User: The target is an SDR family oxidoreductase from Pseudomonadota: MHSVVVTGGAGDMGQAICESFRADGYLVFAADVKPGKPDERLIPVPLDVTDRAACKALAERANREAPLKVWVNGAGIFVTGPVEEADSAVWDRIIAVNLTGTFHGCAAALPILKANGGGHIVNIGSVSGQVGGVGVNPAYGASKAGVHALTKTYAVEGARFGVTCNAVAPGLLQGSMTGAFSASQMEKMMKTTPMRRLGKMEEVASAVRFLADRQAGYVTGAILPVNGGVYLYG

The starting design is an 83-residue minibinder: SEEERRKAKSKAADILFNTHERQTRQARRHYKRAMKELEEAAEQGGLSAEEVEERAQEIEREFNRTMMIINATFQINVMGIIQ

This is the structural model for those sequences.
Amino acid sequence: MHSVVVTGGAGDMGQAICESFRADGYLVFAADVKPGKPDERLIPVPLDVTDRAACKALAERANREAPLKVWVNGAGIFVTGPVEEADSAVWDRIIAVNLTGTFHGCAAALPILKANGGGHIVNIGSVSGQVGGVGVNPAYGASKAGVHALTKTYAVEGARFGVTCNAVAPGLLQGSMTGAFSASQMEKMMKTTPMRRLGKMEEVASAVRFLADRQAGYVTGAILPVNGGVYLYG
Amino acid sequence: SEEERRKAKSKAADILFNTHERQTRQARRHYKRAMKELEEAAEQGGLSAEEVEERAQEIEREFNRTMMIINATFQINVMGIIQ
């Protein structure tokens, strides 16, 4: 039995990721500032990713309970607003959670995964890291560009030790939209997606599982879009 | 209050959808103008059939790239309203 840590594990997407690993026999550490309910082989853990020592301690705990194989940096926050109204405190908070928190997870996981003879780090990117956060708080796009760079750095660092590091860049997902928009607005959103639908949380979880699979061991440094074709990377 | 927050989100959504519609119309107008200028150049006889096709494909690729950015930006901003 192997363990996995999922930060942001109590969020809608994080829960789908945690469930996918749990169903495949992993011991899952679902880390979040507001942890959820326990289940068989699912251990909720309070964690603030901006606390480097706490991230390290969680990696060590997970590895003691079962050999750590996967670390998913799922924690993140969105903030929007006009660029000219961007606030330094909001900037600092977004950078601390999205970028520094991802760094803390990578730094905590990598030495353990190396000592265990390999493993996988999966980050959550964004198209905004590729094209910027146009008309959105500039910290978000900056943080996700930094996450893409960290993904590549840790991919190269882990390569000789059988450790991969990749990111998933999700598009709009169905569960996050409940009751927020009119039928007309929903139709317009679907039209912006070539597949003419929103993604499912389980489809993102499936991409994370692929990147965390031993059979995907030659895939590293990749930013994998899961967005129904709204933006074509490359 | 929660009522004020809901009204602000609804107003932000209206602005976002209106902005997307405006950006889409502007991109389509630019595309149509470029294609019309190519058609006029072709009627003057200075371009081979291959040159017309190549330039048309280039205009199409630029339009497609522009629309991908417009739509991806829209979706990022939608996610921000939901939060």
């Amino acid at each position: 039995m192997h363990s996995v840590v999922v930060t942001g594990g109590a969020g809608d997407m994080g829960q789908a990721i945690c469930e996918s690993f749990r169903a495949d026999g992993y011991l899952v550490f679902a880390a979040d500032v507001k942890p959820g309910k326990p289940d068989e082989r699912l251990i909720p853990v309070p964690l603030d990713v901006t606390d480097r020592a706490a991230c390290k301690a969680l990696a060590e705990r997970a590895n003691r309970e079962a050999p750590l194989k996967v670390w998913v940096n799922g924690a993140g926050i969105f903030v929007t607003g006009p660029v000219e109204e961007a606030d330094s405190a909001v900037w600092d908070r977004i950078i601390a959670v999205n970028l520094t928190g991802t760094f803390h997870g990578c730094a905590a996981a990598l030495p353990i995964l190396k000592a265990n003879g390999g493993g996988h780090i999966v980050n959550i990117g964004s198209v905004s890291g590729q094209v910027g956060g146009v008309g959105v708080n500039p910290a978000y796009g900056a943080s996700k560009a930094g996450v893409h760079a960290l993904t590549k750095t840790y991919a190269v660092e882990g390569a000789r030790f059988g450790v991969t590091c990749n990111a998933v860049a999700p598009g709009l997902l169905q569960g996050s939209m409940t009751g927020a928009f009119s039928a007309s607005q929903m139709e317009k959103m679907m039209k912006t997606t070539p597949m003419r639908r929103l993604g499912k949380m389980e489809e993102v979880a499936s991409a994370v599982r692929f990147l965390a699979d031993r059979q995907a061991g030659y895939v590293t440094g990749a930013i994998l879009p899961v967005n129904g074709g709204v933006y074509l990377y490359g | 209050s929660e009522e004020e927050r809901r009204k602000a989100k609804s107003k932000a959504a209206d602005i976002l959808f209106n902005t997307h519609e405006r950006q889409t119309r502007q991109a389509r107008r630019h595309y149509k103008r470029a294609m019309k200028e190519l058609e006029e150049a072709a009627e003057q006889g200075g371009l081979s059939a291959e040159e017309v096709e190549e330039r048309a494909q280039e205009i199409e690729r630029e339009f497609n790239r522009t629309m991908m950015i417009i739509n991806a930006t829209f979706q990022i901003n939608v996610m921000g309203i939901i939060q």

Where do they meet?

Reply: The binder's second helix lies across a largely nonpolar, loop-rich site that includes target V127, V134, L172 and Y231. Its first helix adds F17 beside target F181 and M189. All structures and binding outcomes here are computer predictions based on a model's assessment of the interface, not measurements.

User: The first candidate swaps F to G at position 17. What happens?

Reply: Predicted binding is essentially unchanged, so the starting design remains the current lead. The ring rests against target F181, Q185, K188 and M189, while glycine only grazes K188. New contacts from binder S10 to target Q185 and binder H20 to target T192 may compensate.

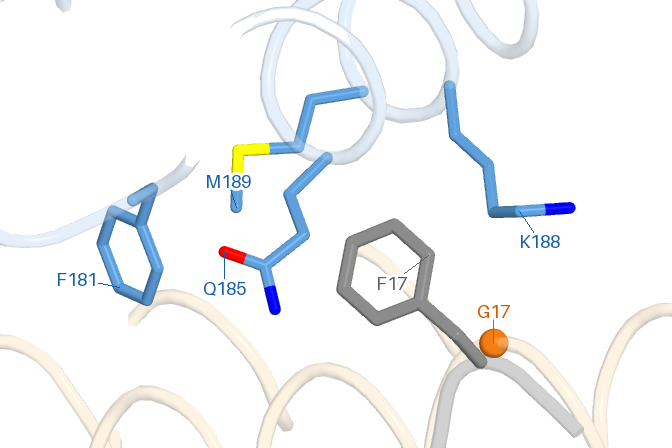
F to G at position 17 near target F181, Q185, K188 and M189, with the old side chain gray, the new orange and the target blue. Dashes in these pictures mark polar contacts in a single prediction; the description keeps to bonds found in a majority of the models.

User: And Q to M at position 75?

Reply: Computed binding goes down. This second-helix glutamine hydrogen-bonds to target T192 and T193. Methionine keeps its contacts with target L172 and V230 and adds V127 and G171, but apparently that cannot replace the bonds.

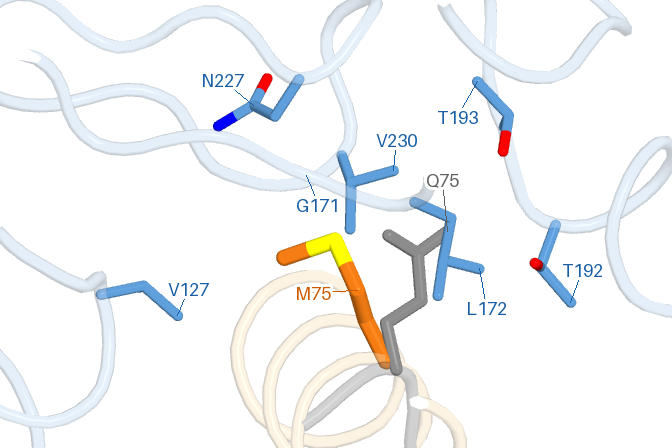
Q to M at position 75, with target L172, T192, T193 and V230.

User: What about Q to I at position 75?

Reply: This too is predicted to be harmful. Isoleucine still meets target L172 and V230 but cannot hydrogen-bond to the threonines, again suggesting that nonpolar contact alone is insufficient.

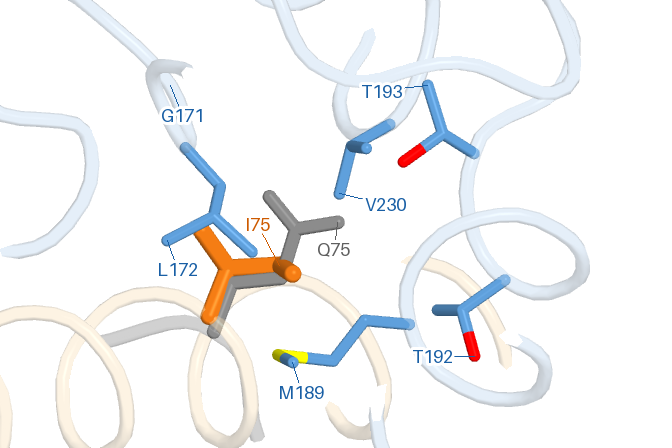
Q to I at position 75, with target L172, T192, T193 and V230.

User: Next come A to S at position 13, D to G at 14, N to E at 77 and I to T at 81.

Reply: The modelled interface deteriorates. Binder I81 leans on target F181, which the smaller, more polar threonine hardly reaches. The other positions make only marginal contact, though glycine may loosen the first helix. No single swap can be blamed.

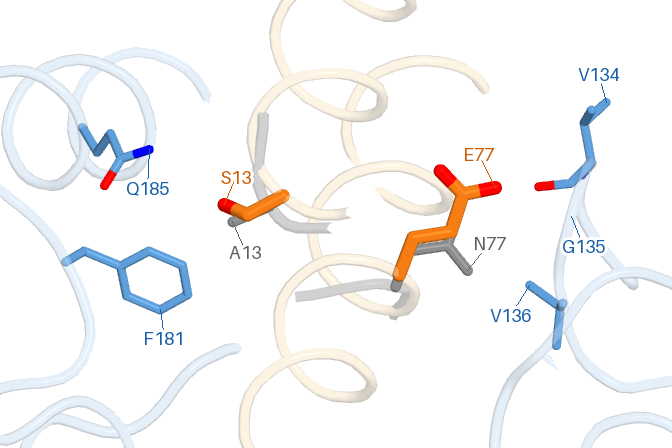
N to E at position 77 and A to S at 13, with target V134, G135, F181 and Q185.

User: What does T to S at position 73 do?

Reply: Predicted binding is improved, and this becomes the current lead. Threonine simply touches target V134; serine also hydrogen-bonds to its backbone and contacts G133. Dropping the methyl probably lets the second helix settle against this loop. Binder I76 also gains target Y140, and binder N77 bonds to the target's G135 backbone.

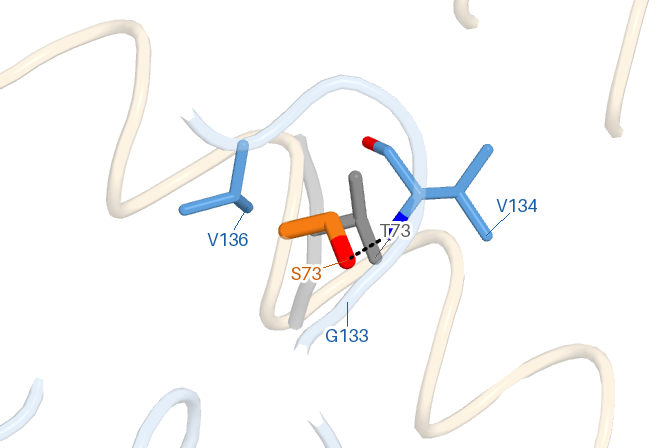
T to S at position 73, with target G133, V134 and V136.

User: How about A to G at position 13, M to L at 68 and Q to E at 75?

Reply: Computed binding drops sharply, and the binder cannot be placed reliably. In the current lead, Q75 bonds to target T192, T193 and the L172 backbone. Glutamate removes a hydrogen-bond donor and may bury a charge, but the other swaps alter residues touching target F181, Y231 and L232, so the cause is uncertain.

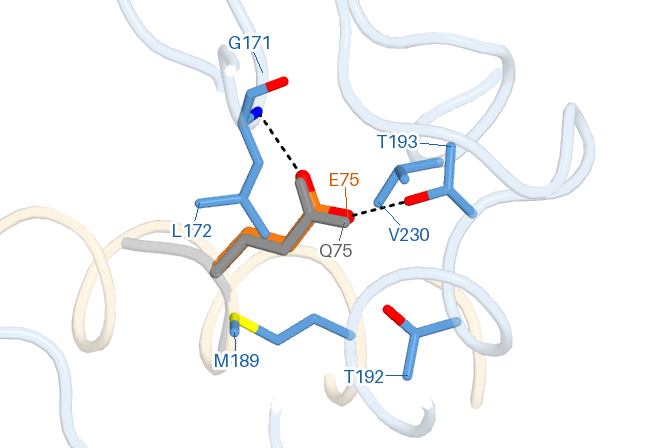
Q to E at position 75, with target L172, T192 and T193.

User: And D to E at position 14, N to Q at 77 and Q to S at 83?

Reply: The set is predicted to be harmless, though it is not kept. Position 14 still brushes target Q185, and position 77 moves its hydrogen bond from the target's G135 backbone to that of V134. The terminal serine stays against target F78 but loses the backbone bond there and contact with target I77.

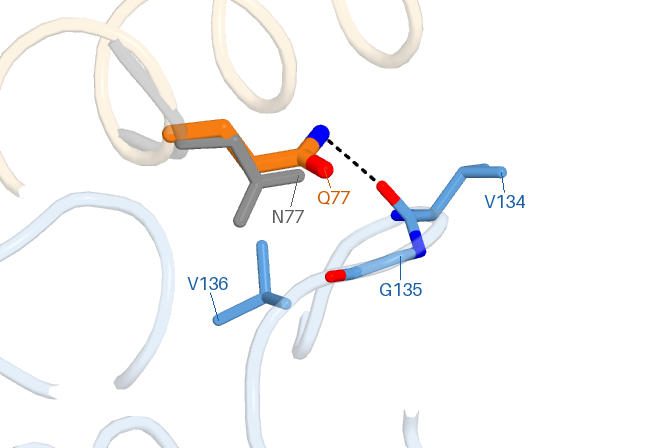
N to Q at position 77, with target V134, G135 and V136.

User: What of F to Y at position 17, Q to N at 75, N to M at 77 and I to P at 81?

Reply: This candidate is far less likely to bind, by the model, with no dependable structure to inspect. Asparagine may be too short for the bonds binder Q75 makes, methionine cannot supply the bond to target G135, and proline probably distorts the helix beside target F181.

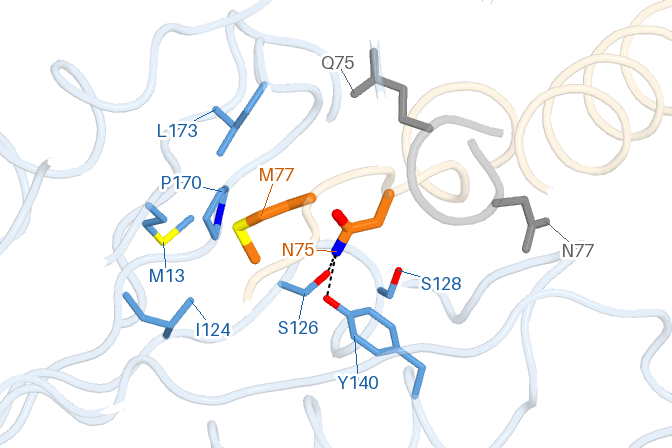
Q to N at position 75 and N to M at 77, with target S126, S128, Y140 and P170.

User: Does R to K at position 6 matter?

Reply: Computed binding holds about level, and the current lead stays. Both are positively charged, and neither makes a lasting target contact from this spot early in the first helix.

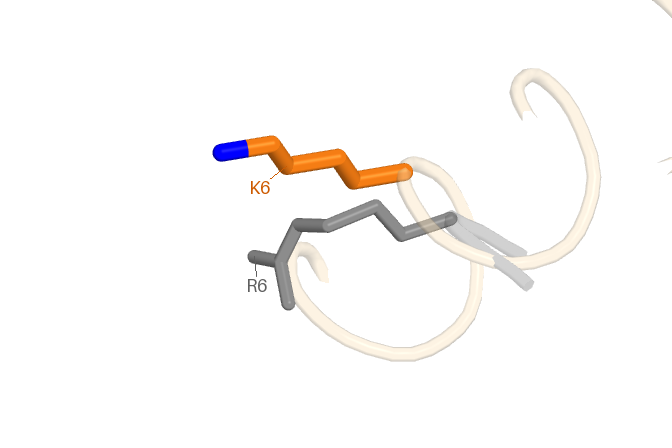
R to K at position 6, with no target residue near enough to draw.

User: Consider M to F at position 68, I to D at 69, A to G at 72 and I to M at 82.

Reply: Predicted binding is greatly reduced, leaving no trustworthy placement. In the current lead, M68 meets target Y231 and L232, A72 meets target V127 and V230, and I82 meets target M177 and F181. Glycine may weaken the helix and aspartate may suit its nonpolar surroundings poorly, but neither is tested alone.

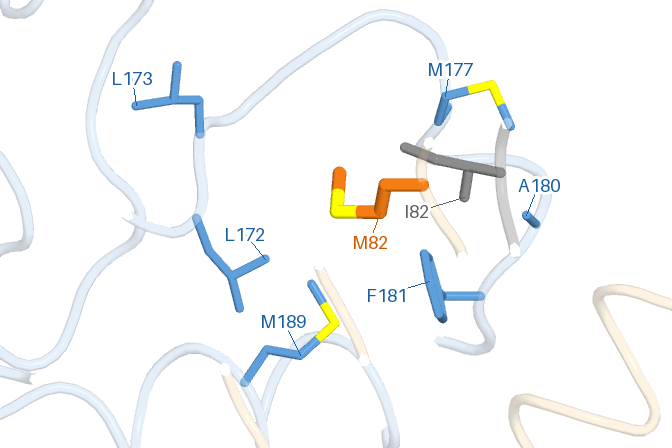
I to M at position 82, with target L172, M177, A180 and F181.

User: What about E to A at position 39, A to I at 72, I to E at 76 and Q to S at 83?

Reply: The modelled interface deteriorates badly. Binder I76 nestles among target V127, S128, V136 and Y140. Glutamate bonds to target S126 and S128 but loses Y140, and burying its charge probably costs more than those bonds repay. The bulkier I72 may also displace the helix, as binder Q75 loses its bond to target L172. Binder S83 only skims target F78, and position 39 makes no steady contact.

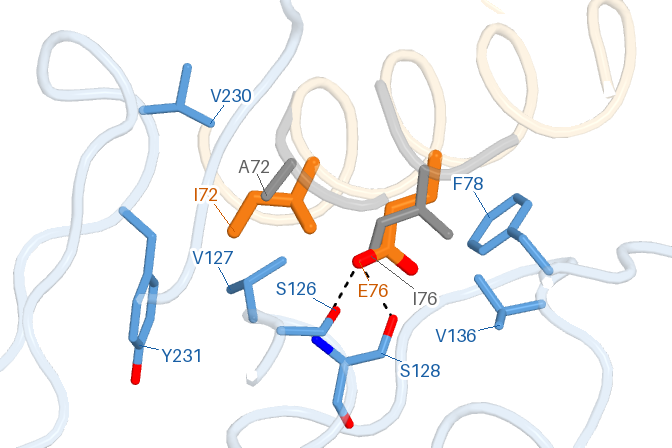
I to E at position 76 and A to I at 72, with target S126, V127, S128 and Y231.

User: And M to Q at position 68, V to I at 78 and I to M at 82?

Reply: Computed binding goes up, and all three swaps join the current lead. Binder Q68 keeps target Y231 and L232 and adds a hydrogen bond to the L232 backbone. Binder I78 meets target L172, F181 and M189 as valine does, while the longer M82 additionally reaches target T178. Any of them could contribute.

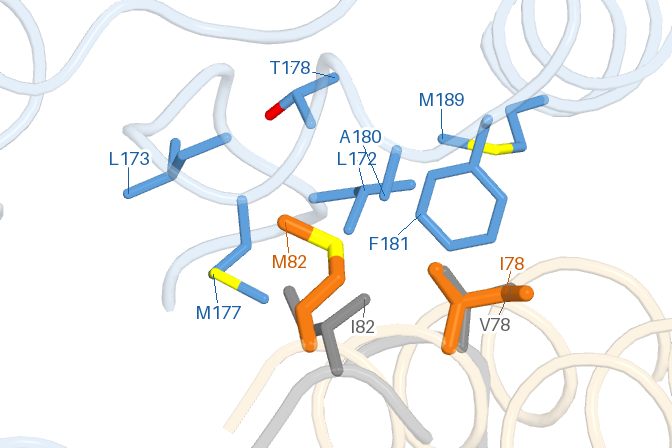
I to M at position 82 and V to I at 78, with target L172, T178, F181 and M189.

User: How does I to W at position 78 fare?

Reply: It is predicted to be harmful. Tryptophan retains isoleucine's partners and adds target M186, although binder Q83 loses target I77. The contacts don't clearly explain the result; the large ring may crowd the site.

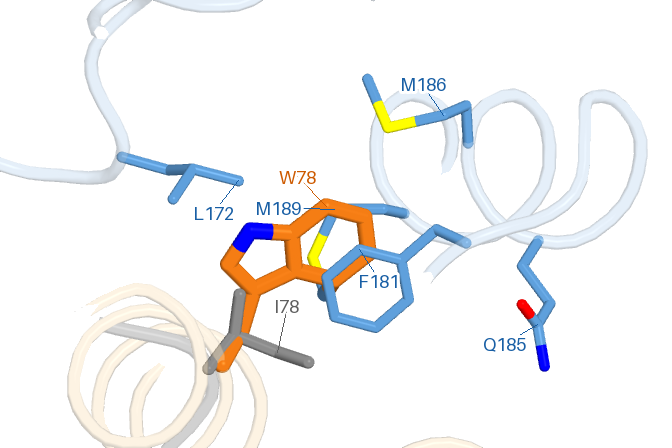
I to W at position 78, with target L172, F181, M186 and M189.

User: Now take R to K at position 6, F to I at 17, N to K at 77 and Q to S at 83.

Reply: This candidate is more likely to bind, by the model, and becomes the current lead. Binder K6 now reaches target A180, binder K9 meets target M177, and binder S10 bonds to target Q185. Binder I17 gives up target F181 and M189, K77 trades bonds with target T80 and G135 for one to the V134 backbone, and S83 retains only contact with target F78. A smaller residue at 17 may let the first helix approach, since glycine there also brings the S10 bonds, but glycine alone gives no predicted gain.

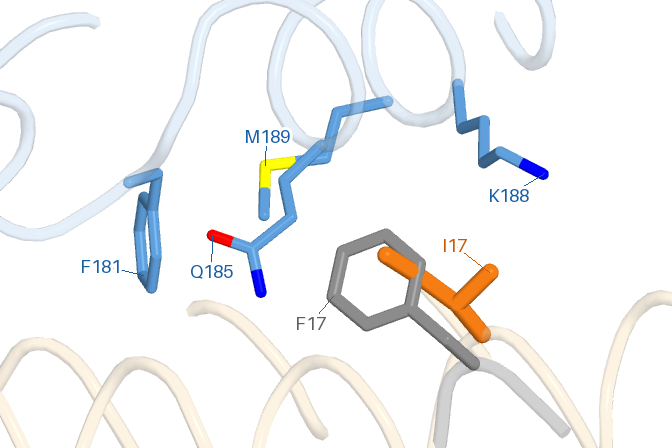
F to I at position 17, with target F181, Q185, K188 and M189.

User: What follows from E to P at position 21, R to D at 65, S to T at 73 and K to F at 77?

Reply: Computed binding falls steeply, and no reliable arrangement emerges. The replaced residues supply a salt bridge to target K188 and hydrogen bonds to target Y231 and the V134 backbone. Losing these could be responsible, as could proline kinking the first helix.

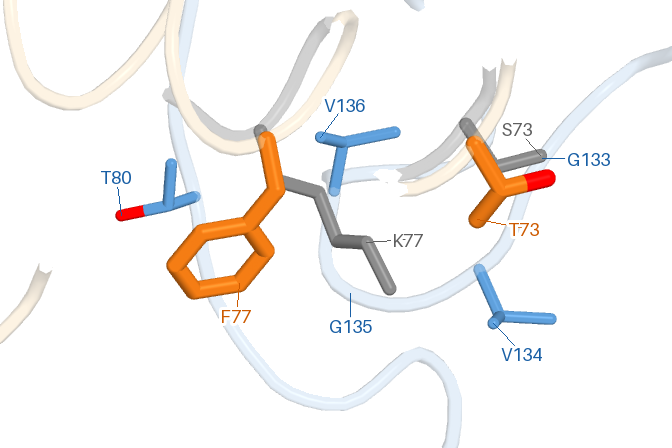
S to T at position 73 and K to F at 77, with target T80, G133, V134 and G135.

User: And A to Q at position 12, Y to F at 31, S to T at 73 and I to F at 76?

Reply: Predicted binding is reduced. Positions 12 and 31 have no steady target contact before or after. Threonine loses target G133 and the V134 backbone bond, consistent with the earlier single swap, while phenylalanine loses target Y140 and may share the blame.

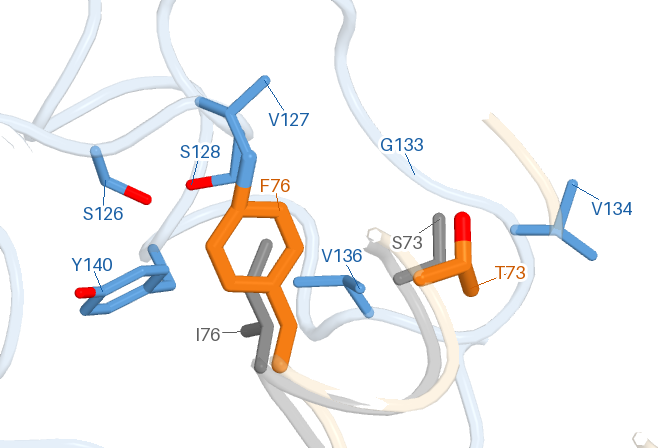
I to F at position 76 and S to T at 73, with target V127, G133, V134 and Y140.

User: Which design is best overall?

Reply: The current lead, carrying K6, I17, Q68, S73, K77, I78, M82 and S83, has much better predicted binding than the start and a confidently modelled interface. Its sequence is: SEEERKKAKSKAADILINTHERQTRQARRHYKRAMKELEEAAEQGGLSAEEVEERAQEIEREFNRTMQIINASFQIKIMGIMS

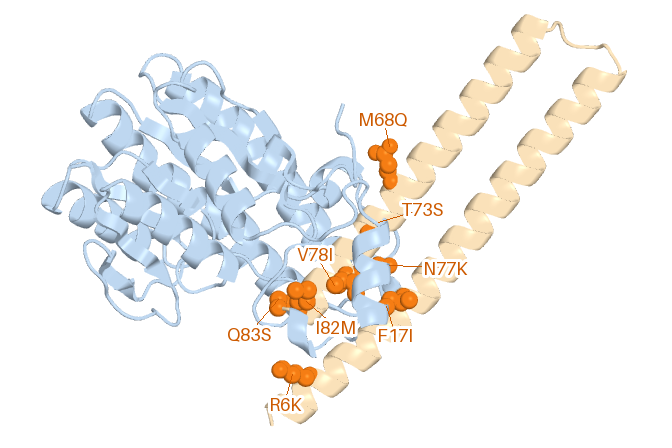
The final complex, with the target pale blue, the binder pale orange and side chains that differ from the start as orange spheres.

User: What does this target want from a binder?

Reply: The predictions favor a helix combining nonpolar contact with well-placed, uncharged hydrogen-bonding groups. The clearest cases are glutamine at 75, for target T192, T193 and the L172 backbone, and serine at 73, for the target's V134 backbone. Position 78 suits a moderate aliphatic side chain against target L172 and M189.

With less certainty, because the swaps come in groups, they favor alanine at 72 and isoleucine at 76 against target V127, nonpolar residues at 81 and 82 against target F181, and glutamine at 68 beside target L232. Binder positions 17, 77 and 83 are more tolerant.

They disfavor replacing Q75 with nonpolar residues, threonine at 73 and tryptophan at 78. Negative charge at 75 or 76, glycine at 72 and proline in either helix also look risky, appearing only in candidates whose predicted binding falls sharply.